The target is an IraD/Gp25-like domain-containing protein from the Terrabacteria group, or possibly a single domain of it. Its binding site runs along a helix and extends to nearby loops, another helical segment and a strand bearing acidic side chains.

Target sequence: MTATSLRFDEGEGIVTSAAGRVAFVHGDDAIRQAIMLLLGTVPGERLMRPDYGSHLHRLLFAPNDQTTAGLAIHYVRHALERWEPRVEVEQVDADPDPDVATRLNVHLRYRVRQTLATGVLDYPLDLGEPS

The starting design, a 94-residue helical minibinder: SSRAKVIMRALQMMLDLLEEGESGEEAFEEMKDMLGDIKKYVKRKGDDEELSEEDVDEAKDFIVEQMEEKGISPEDLTKDNLKEFMEKAEEEDQ

Modelled complex:
């Protein structure tokens, strides 16, 4: 990835359009993409930031019960408070998916500190089949 | 039991944190923070039958009581202490 061709302005990110030109992602979308990246990264995957990421992977194969939901809530809040300073976490909740028994849907509400705008993000967490 | 499940997950979290190089104090504080998140979650969902706020409070009390019985402060927590607490929790759950 060529880091010099990427710029984040007020949380804006960069995307490639269907025509192959670089395009900017709007500010709210850039923060949302950063959160998705954070929650999907396992600590140790980034050589320059070995602590970066979330501990959601510890829940793999856990039963889809209330203790697991609470742990997911904790891991999401903890990761965001440590690694995403542009937002203040307002609430994290989690519900089992009504159709997929091994899926836990995490619901995040946050406030962007600079603009005070509220953001929401749904993160589907696949727990896998317990053995 | 639901209480035993919470105890075991809390103790396992602290064990993992010690293995990653965090201090006993840091592990203990994160464990309390995590139990707080579980308690808030349970409160929001109401009394659904599997896990109650009391289960979470009792889980915290168990861990603190084990530490007090052994004269162990958070800074002195070790992997062996946590494993002993896990064994004790399983015995009482029968």
């Amino acid at each position: 990835m060529t880091a010099t061709s990427l710029r984040f302005d007020e949380g804006e990110g960069i995307v490639t359009s269907a025509a192959g030109r670089v395009a900017f992602v709007h500010g709210d979308d850039a923060i949302r993409q950063a959160i998705m990246l954070l929650l999907g990264t396992v600590p140790g995957e980034r050589l320059m930031r070995p602590d970066y990421g979330s501990h959601l992977h510890r829940l793999l194969f856990a039963p889809n019960d209330q203790t697991t939901a609470g742990l997911a809530i904790h891991y999401v809040r903890h990761a965001l408070e440590r690694w995403e300073p542009r937002v203040e976490v307002e609430q994290v909740d989690a519900d089992p998916d009504p159709d997929v028994a091994t899926r836990l849907n995490v619901h995040l509400r946050y406030r962007v500190r600079q603009t005070l705008a509220t953001g929401v993000l749904d993160y589907p967490l696949d727990l896998g089949e317990p053995s | 039991s639901s209480r035993a499940k919470v105890i075991m997950r809390a103790l396992q979290m602290m064990l993992d944190l010690l293995e990653e190089g965090e201090s006993g104090e840091e592990a203990f504080e994160e464990m309390k923070d995590m139990l707080g998140d579980i308690k808030k979650y349970v409160k929001r969902k109401g009394d659904d039958e599997e896990l109650s706020e009391e289960d979470v409070d009792e889980a915290k009390d168990f861990i603190v009581e084990q530490m007090e019985e052994k004269g162990i402060s958070p800074e002195d927590l070790t992997k062996d202490n946590l494993k002993e607490f896990m064994e004790k929790a399983e015995e009482e759950d029968q």

Every structure and outcome here reflects how a computer model sees the interface, and nothing is measured at the bench. Each step mutates the incumbent, meaning the best binder design so far, and is judged against it.

## Step 1: Two amides

What happens when we mutate the binder's Arg9 to Asn and Met34 to Gln? We get a far poorer predicted binder and keep the starting design. In helix 1, Arg9 lies against the target's Thr67 and Leu71, while Asn reaches only Leu71. In helix 2, Gln34 retains methionine's contacts with target Leu71 and His74 but is more polar. Lost reach or poorer cover for that leucine could be responsible.

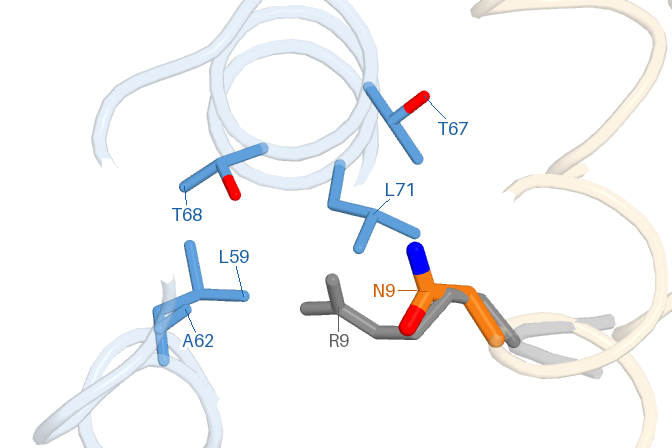
Arg9 to Asn near target Thr67, Thr68 and Leu71, with the old side chain gray, the new one orange and target residues blue. Dashes in these pictures mark polar contacts in a single prediction; the text counts only contacts that most of the models share.

## Step 2: Removing opposite charges

How about Arg9 to Leu with Asp37 to Ser? The predicted binder is again far poorer, and the pair is dropped. Arg9 meets target Thr67 and Leu71, while Asp37 hydrogen-bonds to target His74 and forms a salt bridge with Arg77. The mutant cannot be placed reliably on the target, so we have no new contacts to compare.

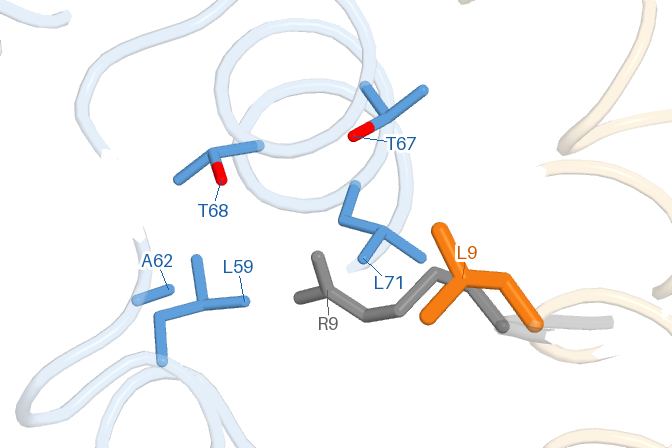
Arg9 to Leu beside target Thr67, Thr68 and Leu71.

## Step 3: Positions 4 and 47

Does it matter if we change Ala4 to Lys and Asp47 to Gly? Predicted binding is about the same, so the incumbent stays. Neither position keeps steady contact with the target before or after, which probably explains the tolerance.

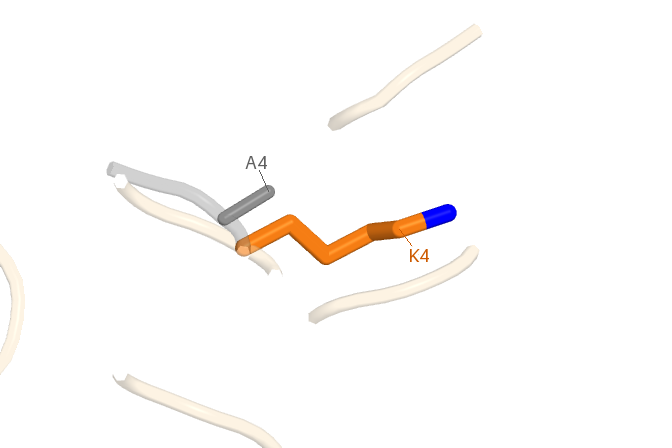
Ala4 to Lys, with no target residue near enough to draw.

## Step 4: A loop serine

And Asp48 to Ser, on its own? This is a better predicted binder, and it becomes the incumbent. The aspartate has no lasting partner, whereas serine hydrogen-bonds to the target's Gln66. The binder's Glu50 also gains a hydrogen bond to that glutamine's backbone, despite approaching the like-charged target Asp65. Shedding a negative charge may help the loop settle there.

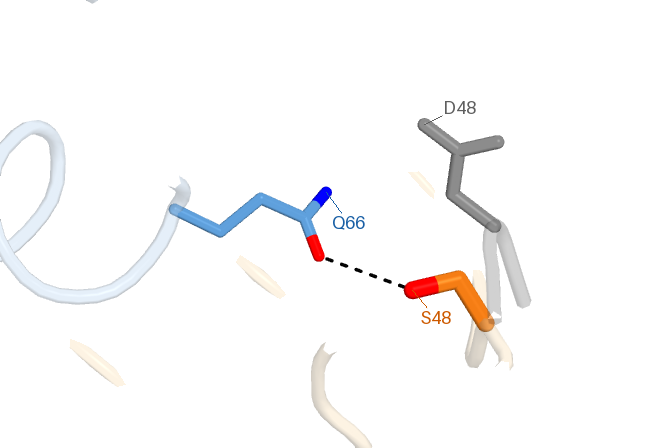
Asp48 to Ser next to target Gln66.

## Step 5: Basic residues of helix 1

What would you expect from Lys5 to Gly and Arg9 to Ile? They make a poorer predicted binder and are set aside. Glycine loses the lysine's salt bridge to target Asp65. Isoleucine still rests against target Thr67 and Leu71 but cannot reproduce the incumbent's hydrogen bond from Arg9 to target Thr68. Either loss could matter, as could glycine's tendency to loosen a helix.

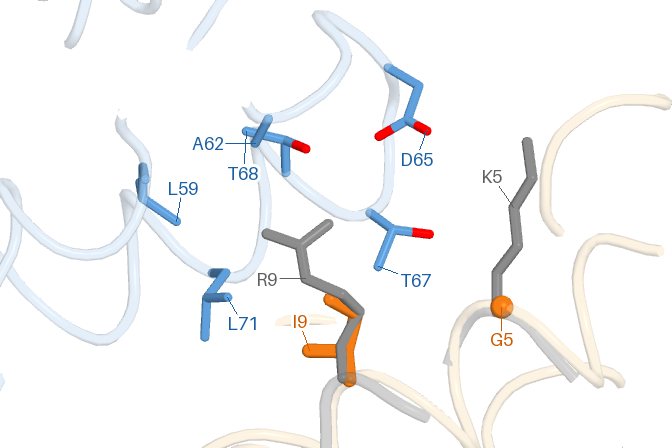
Arg9 to Ile and Lys5 to Gly with target Asp65, Thr67, Thr68 and Leu71.

## Step 6: Helices 2 and 4

Where do Asp33 to Ser and Lys79 to Ala take us? To a poorer predicted binder, which we discard. Asp33 leans on target His74 and pairs with Arg77, while serine here only grazes His74. Position 79 has no steady target contact in either form, but it could affect the binder's fold, so we cannot blame serine alone.

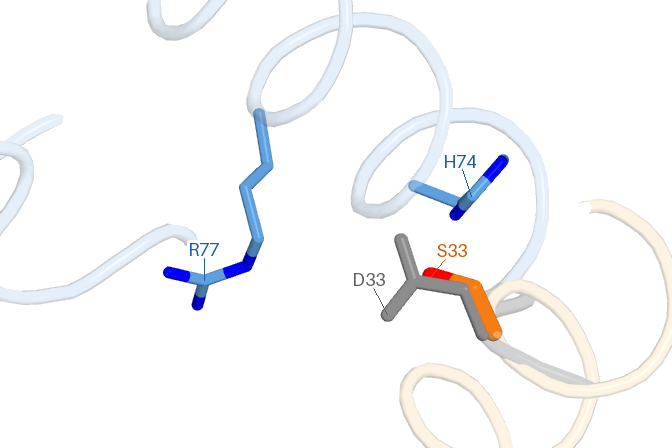
Asp33 to Ser near target His74 and Arg77.

## Step 7: A tryptophan

Suppose we change only Asp37 to Trp? The result is a far poorer predicted binder, and Asp37 stays. Tryptophan spreads over the target's Ile73, His74 and Arg77 but gives up the hydrogen bond to the histidine and the salt bridge to the arginine. Contacts shift elsewhere too, with binder Met13 leaving target Tyr75. This spot appears to favor a small acid over a broad ring.

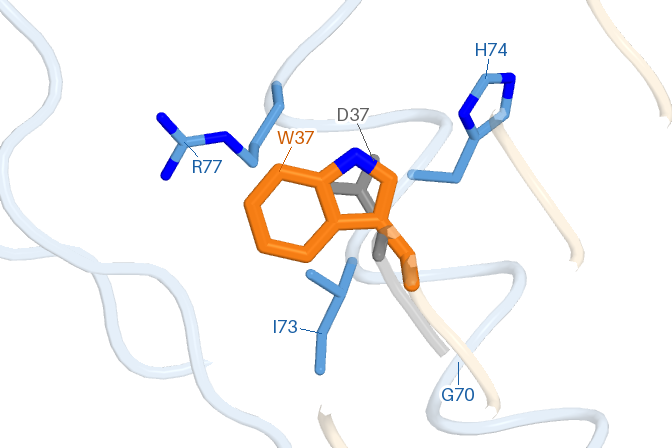
Asp37 to Trp among target Gly70, Ile73, His74 and Arg77.

## Step 8: Shorter side chains

What comes of Lys45 to Asn together with Leu51 to Ala? A much poorer predicted binder, so neither is kept. Lys45 forms salt bridges with Asp93 and Asp95 on the target's strand, while the neutral Asn merely brushes target Gln66. Leu51 sits against that glutamine, whereas alanine hardly reaches it. Lost charge pairing and looser packing are both plausible causes.

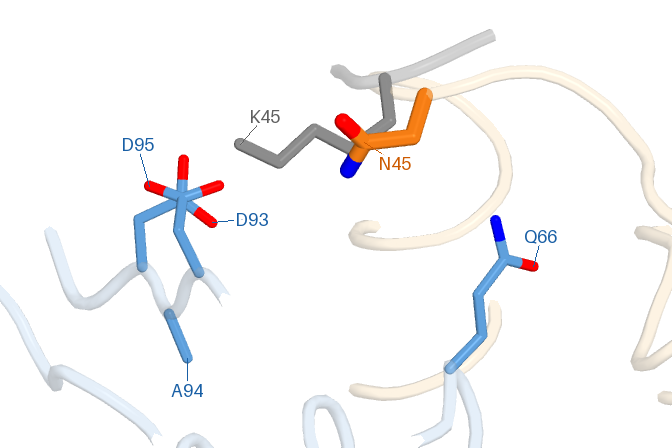
Lys45 to Asn with target Gln66, Asp93, Ala94 and Asp95.

## Step 9: Along helix 2

How do Glu30 to Ala and Arg44 to Lys fare? The design is a poorer predicted binder, and the incumbent holds. Alanine gives up glutamate's hydrogen bond to target His74 and its contact with His78. Lysine preserves the salt bridge to target Asp93 but lacks arginine's hydrogen bond to the Val92 backbone. Either missing bond may contribute.

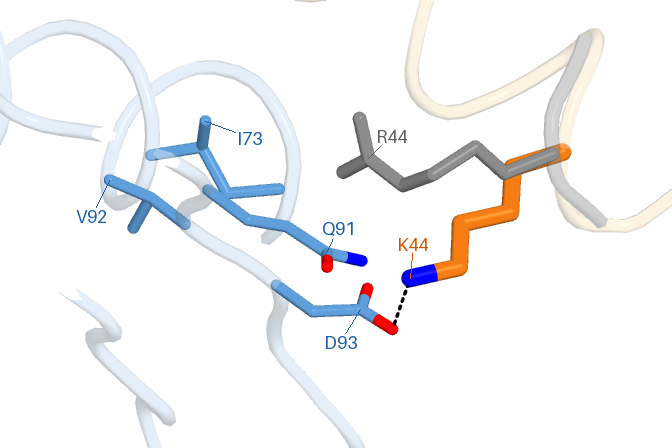
Arg44 to Lys beside target Gln91, Val92 and Asp93.

## Step 10: Positions 33 and 38

What if Asp33 to Ser comes with Ile38 to Met? Now we have a better predicted binder, and both mutations carry forward. Ser33 hydrogen-bonds to target Arg77 in place of the salt bridge. Met38 keeps isoleucine's contact with target Gly70 and extends to Thr67. A flexible nonpolar chain may suit the shallow surface over a glycine, although Met38 is never tested alone.

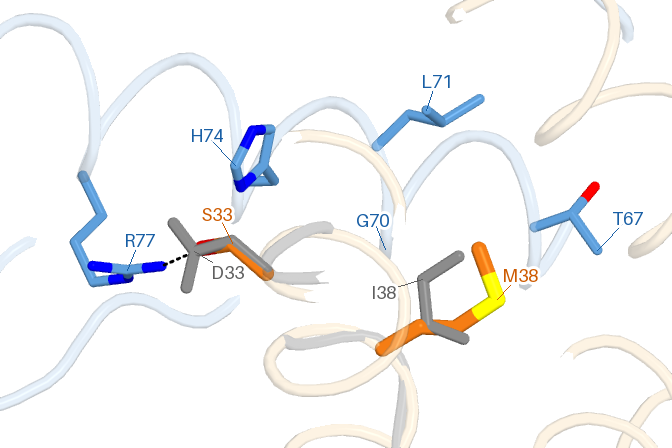
Ile38 to Met and Asp33 to Ser facing target Thr67, Gly70, His74 and Arg77.

## Step 11: Trading polarity

What follows from Ser33 to Leu and Leu51 to Gln? This pair gives a poorer predicted binder and is left behind. Leu33 cannot hydrogen-bond to target Arg77 and only skims His74. Gln51 retains the contacts with target Gln66 and Thr67, and its backbone hydrogen-bonds to the former. The visible loss is at position 33, though the mutations are not separated.

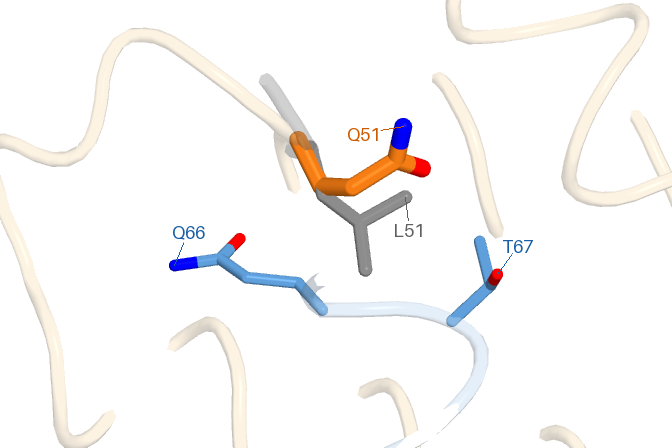
Leu51 to Gln next to target Gln66 and Thr67.

## Step 12: Positions 2 and 17

How does the design respond to Ser2 to Pro and Leu17 to Asn? It becomes a better predicted binder and the new incumbent. Leu17 scarcely meets target Arg58, whereas Asn17 hydrogen-bonds to it, a natural role for an amide oxygen. Meanwhile, binder Ser48 loses its bond to target Gln66. Position 2 has no steady contact either way, so Asn17 is the likelier contributor, but proline could act indirectly.

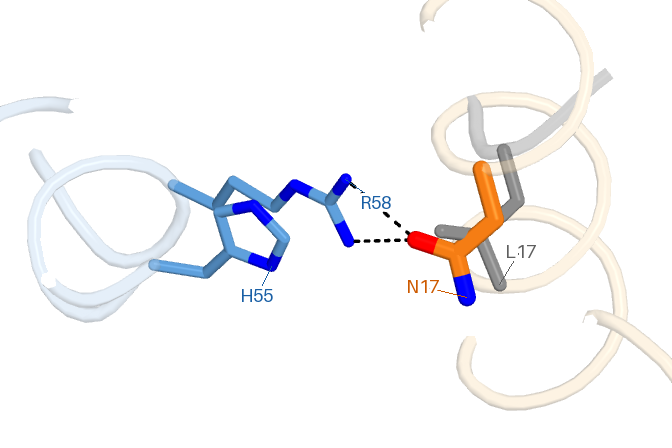
Leu17 to Asn near target His55 and Arg58.

## Step 13: Like for like

What do Met13 to Leu and Glu26 to Asp do? They yield a comparable predicted binder and are not adopted. Leucine lies against target Tyr75 just as methionine does, suggesting that either nonpolar chain serves. Neither acid at position 26 steadily engages the target.

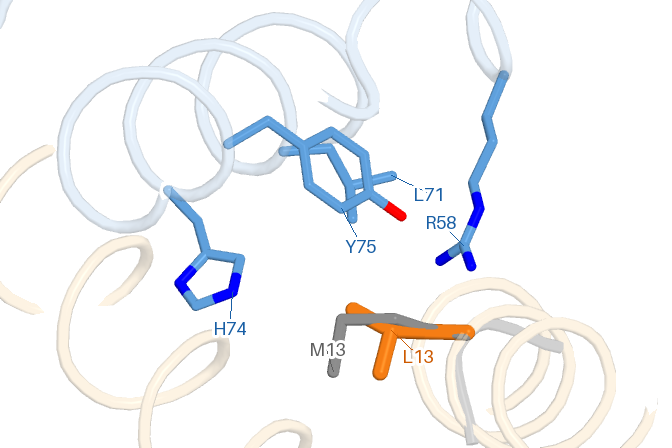
Met13 to Leu with target Arg58, Leu71, His74 and Tyr75.

## Step 14: Larger side chains

Which way do Asp16 to Tyr and Met38 to Arg move things? Toward a far poorer predicted binder, so we retain the incumbent. Tyr16 contacts target Arg58 as aspartate does. Arg38 still meets target Thr67 and Gly70 and adds a hydrogen bond to the Gln66 backbone. However, binder Arg9 loses its hydrogen bond to target Thr67, and binder Asp37 and Leu51 lose packing against target His74 and Gln66, respectively. Perhaps the bulky, charged arginine disturbs its neighbors, though Tyr16 may share the blame.

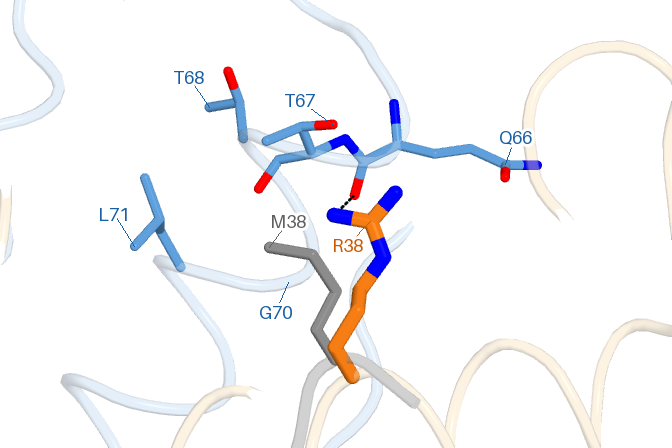
Met38 to Arg among target Gln66, Thr67, Gly70 and Leu71.

## Step 15: Adding opposite charges

What is your guess for Ser33 to Asp with Tyr41 to Arg? The predicted binder is about as good as the incumbent, which stays. Tyr41 lies against target Gln66, Ala69 and Ile73. Arginine keeps the nonpolar contacts, hydrogen-bonds to target Gln66 and the Ala94 backbone, and pairs with Asp93 and Asp95. Asp33 loses serine's bond to target Arg77. The effects may cancel, but the contacts alone do not explain the tie.

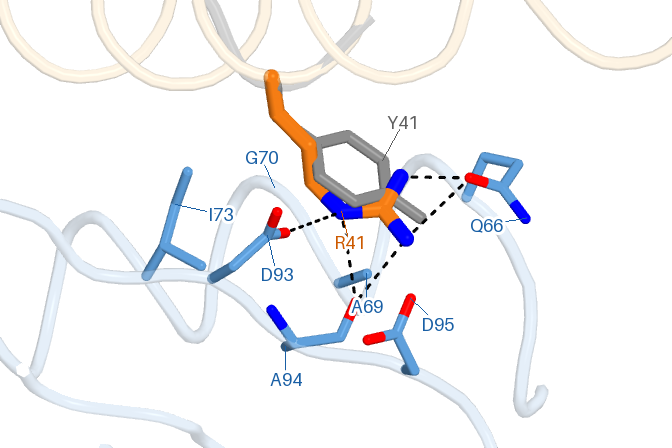
Tyr41 to Arg with target Gln66, Ala69, Ile73, Asp93, Ala94 and Asp95.

## Step 16: A different ring

And Tyr41 to His by itself? It gives a similar predicted binder, so Tyr41 remains. Histidine stays against target Ala69 and Ile73 and trades the Gln66 contact for a hydrogen bond to Asp93. Covering that nonpolar patch, as all the residues tried here do, may be this position's main job.

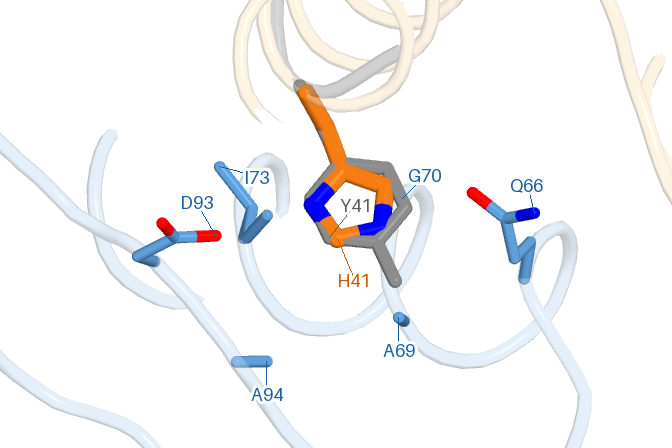
Tyr41 to His near target Gln66, Ala69, Ile73 and Asp93.

## What does this target want?

The best design overall: SPRAKVIMRALQMMLDNLEEGESGEEAFEEMKSMLGDMKKYVKRKGDSEELSEEDVDEAKDFIVEQMEEKGISPEDLTKDNLKEFMEKAEEEDQ

It carries Ser2 to Pro, Leu17 to Asn, Asp33 to Ser, Ile38 to Met and Asp48 to Ser. It is a far better predicted binder than the start, with a confidently modelled interface.

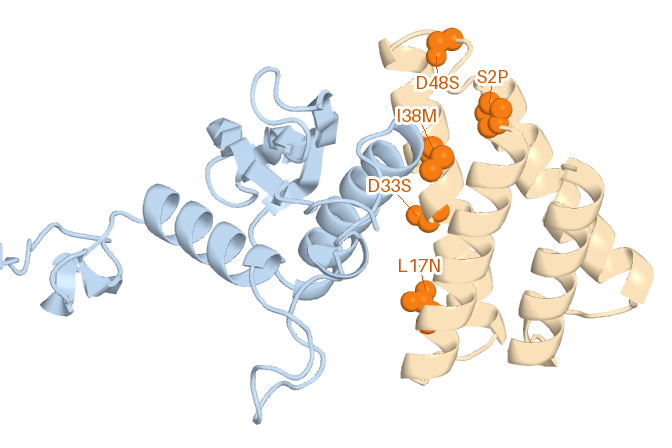
The final complex, with the target pale blue, the binder pale orange and side chains that differ from the start as orange spheres.

The predictions favor a binder whose helix 2 matches polar groups to the target's His74 and Arg77. The clearest case is the small acid at binder position 37, with Glu30 and Ser33 supplying further hydrogen bonds. Nonpolar Met34 and Met38 cover target Leu71 and Gly70, and positive Arg44 and Lys45 face the acidic strand. Position 41 accepts either Tyr or His over target Ala69 and Ile73.

In helix 1, the favored design places Lys5 by target Asp65, a long hydrogen-bonding Arg9 by target Thr67 and Thr68, a nonpolar residue 13 on target Tyr75, and Asn17 by target Arg58. In the binder's loop, the predictions prefer Ser to Asp at 48 and retain leucine at 51.

They disfavor tryptophan at 37. With less certainty, since these mutations come in pairs, they also disfavor replacing Arg9, making 34 polar or 38 charged, and shortening 30, 45 or 51.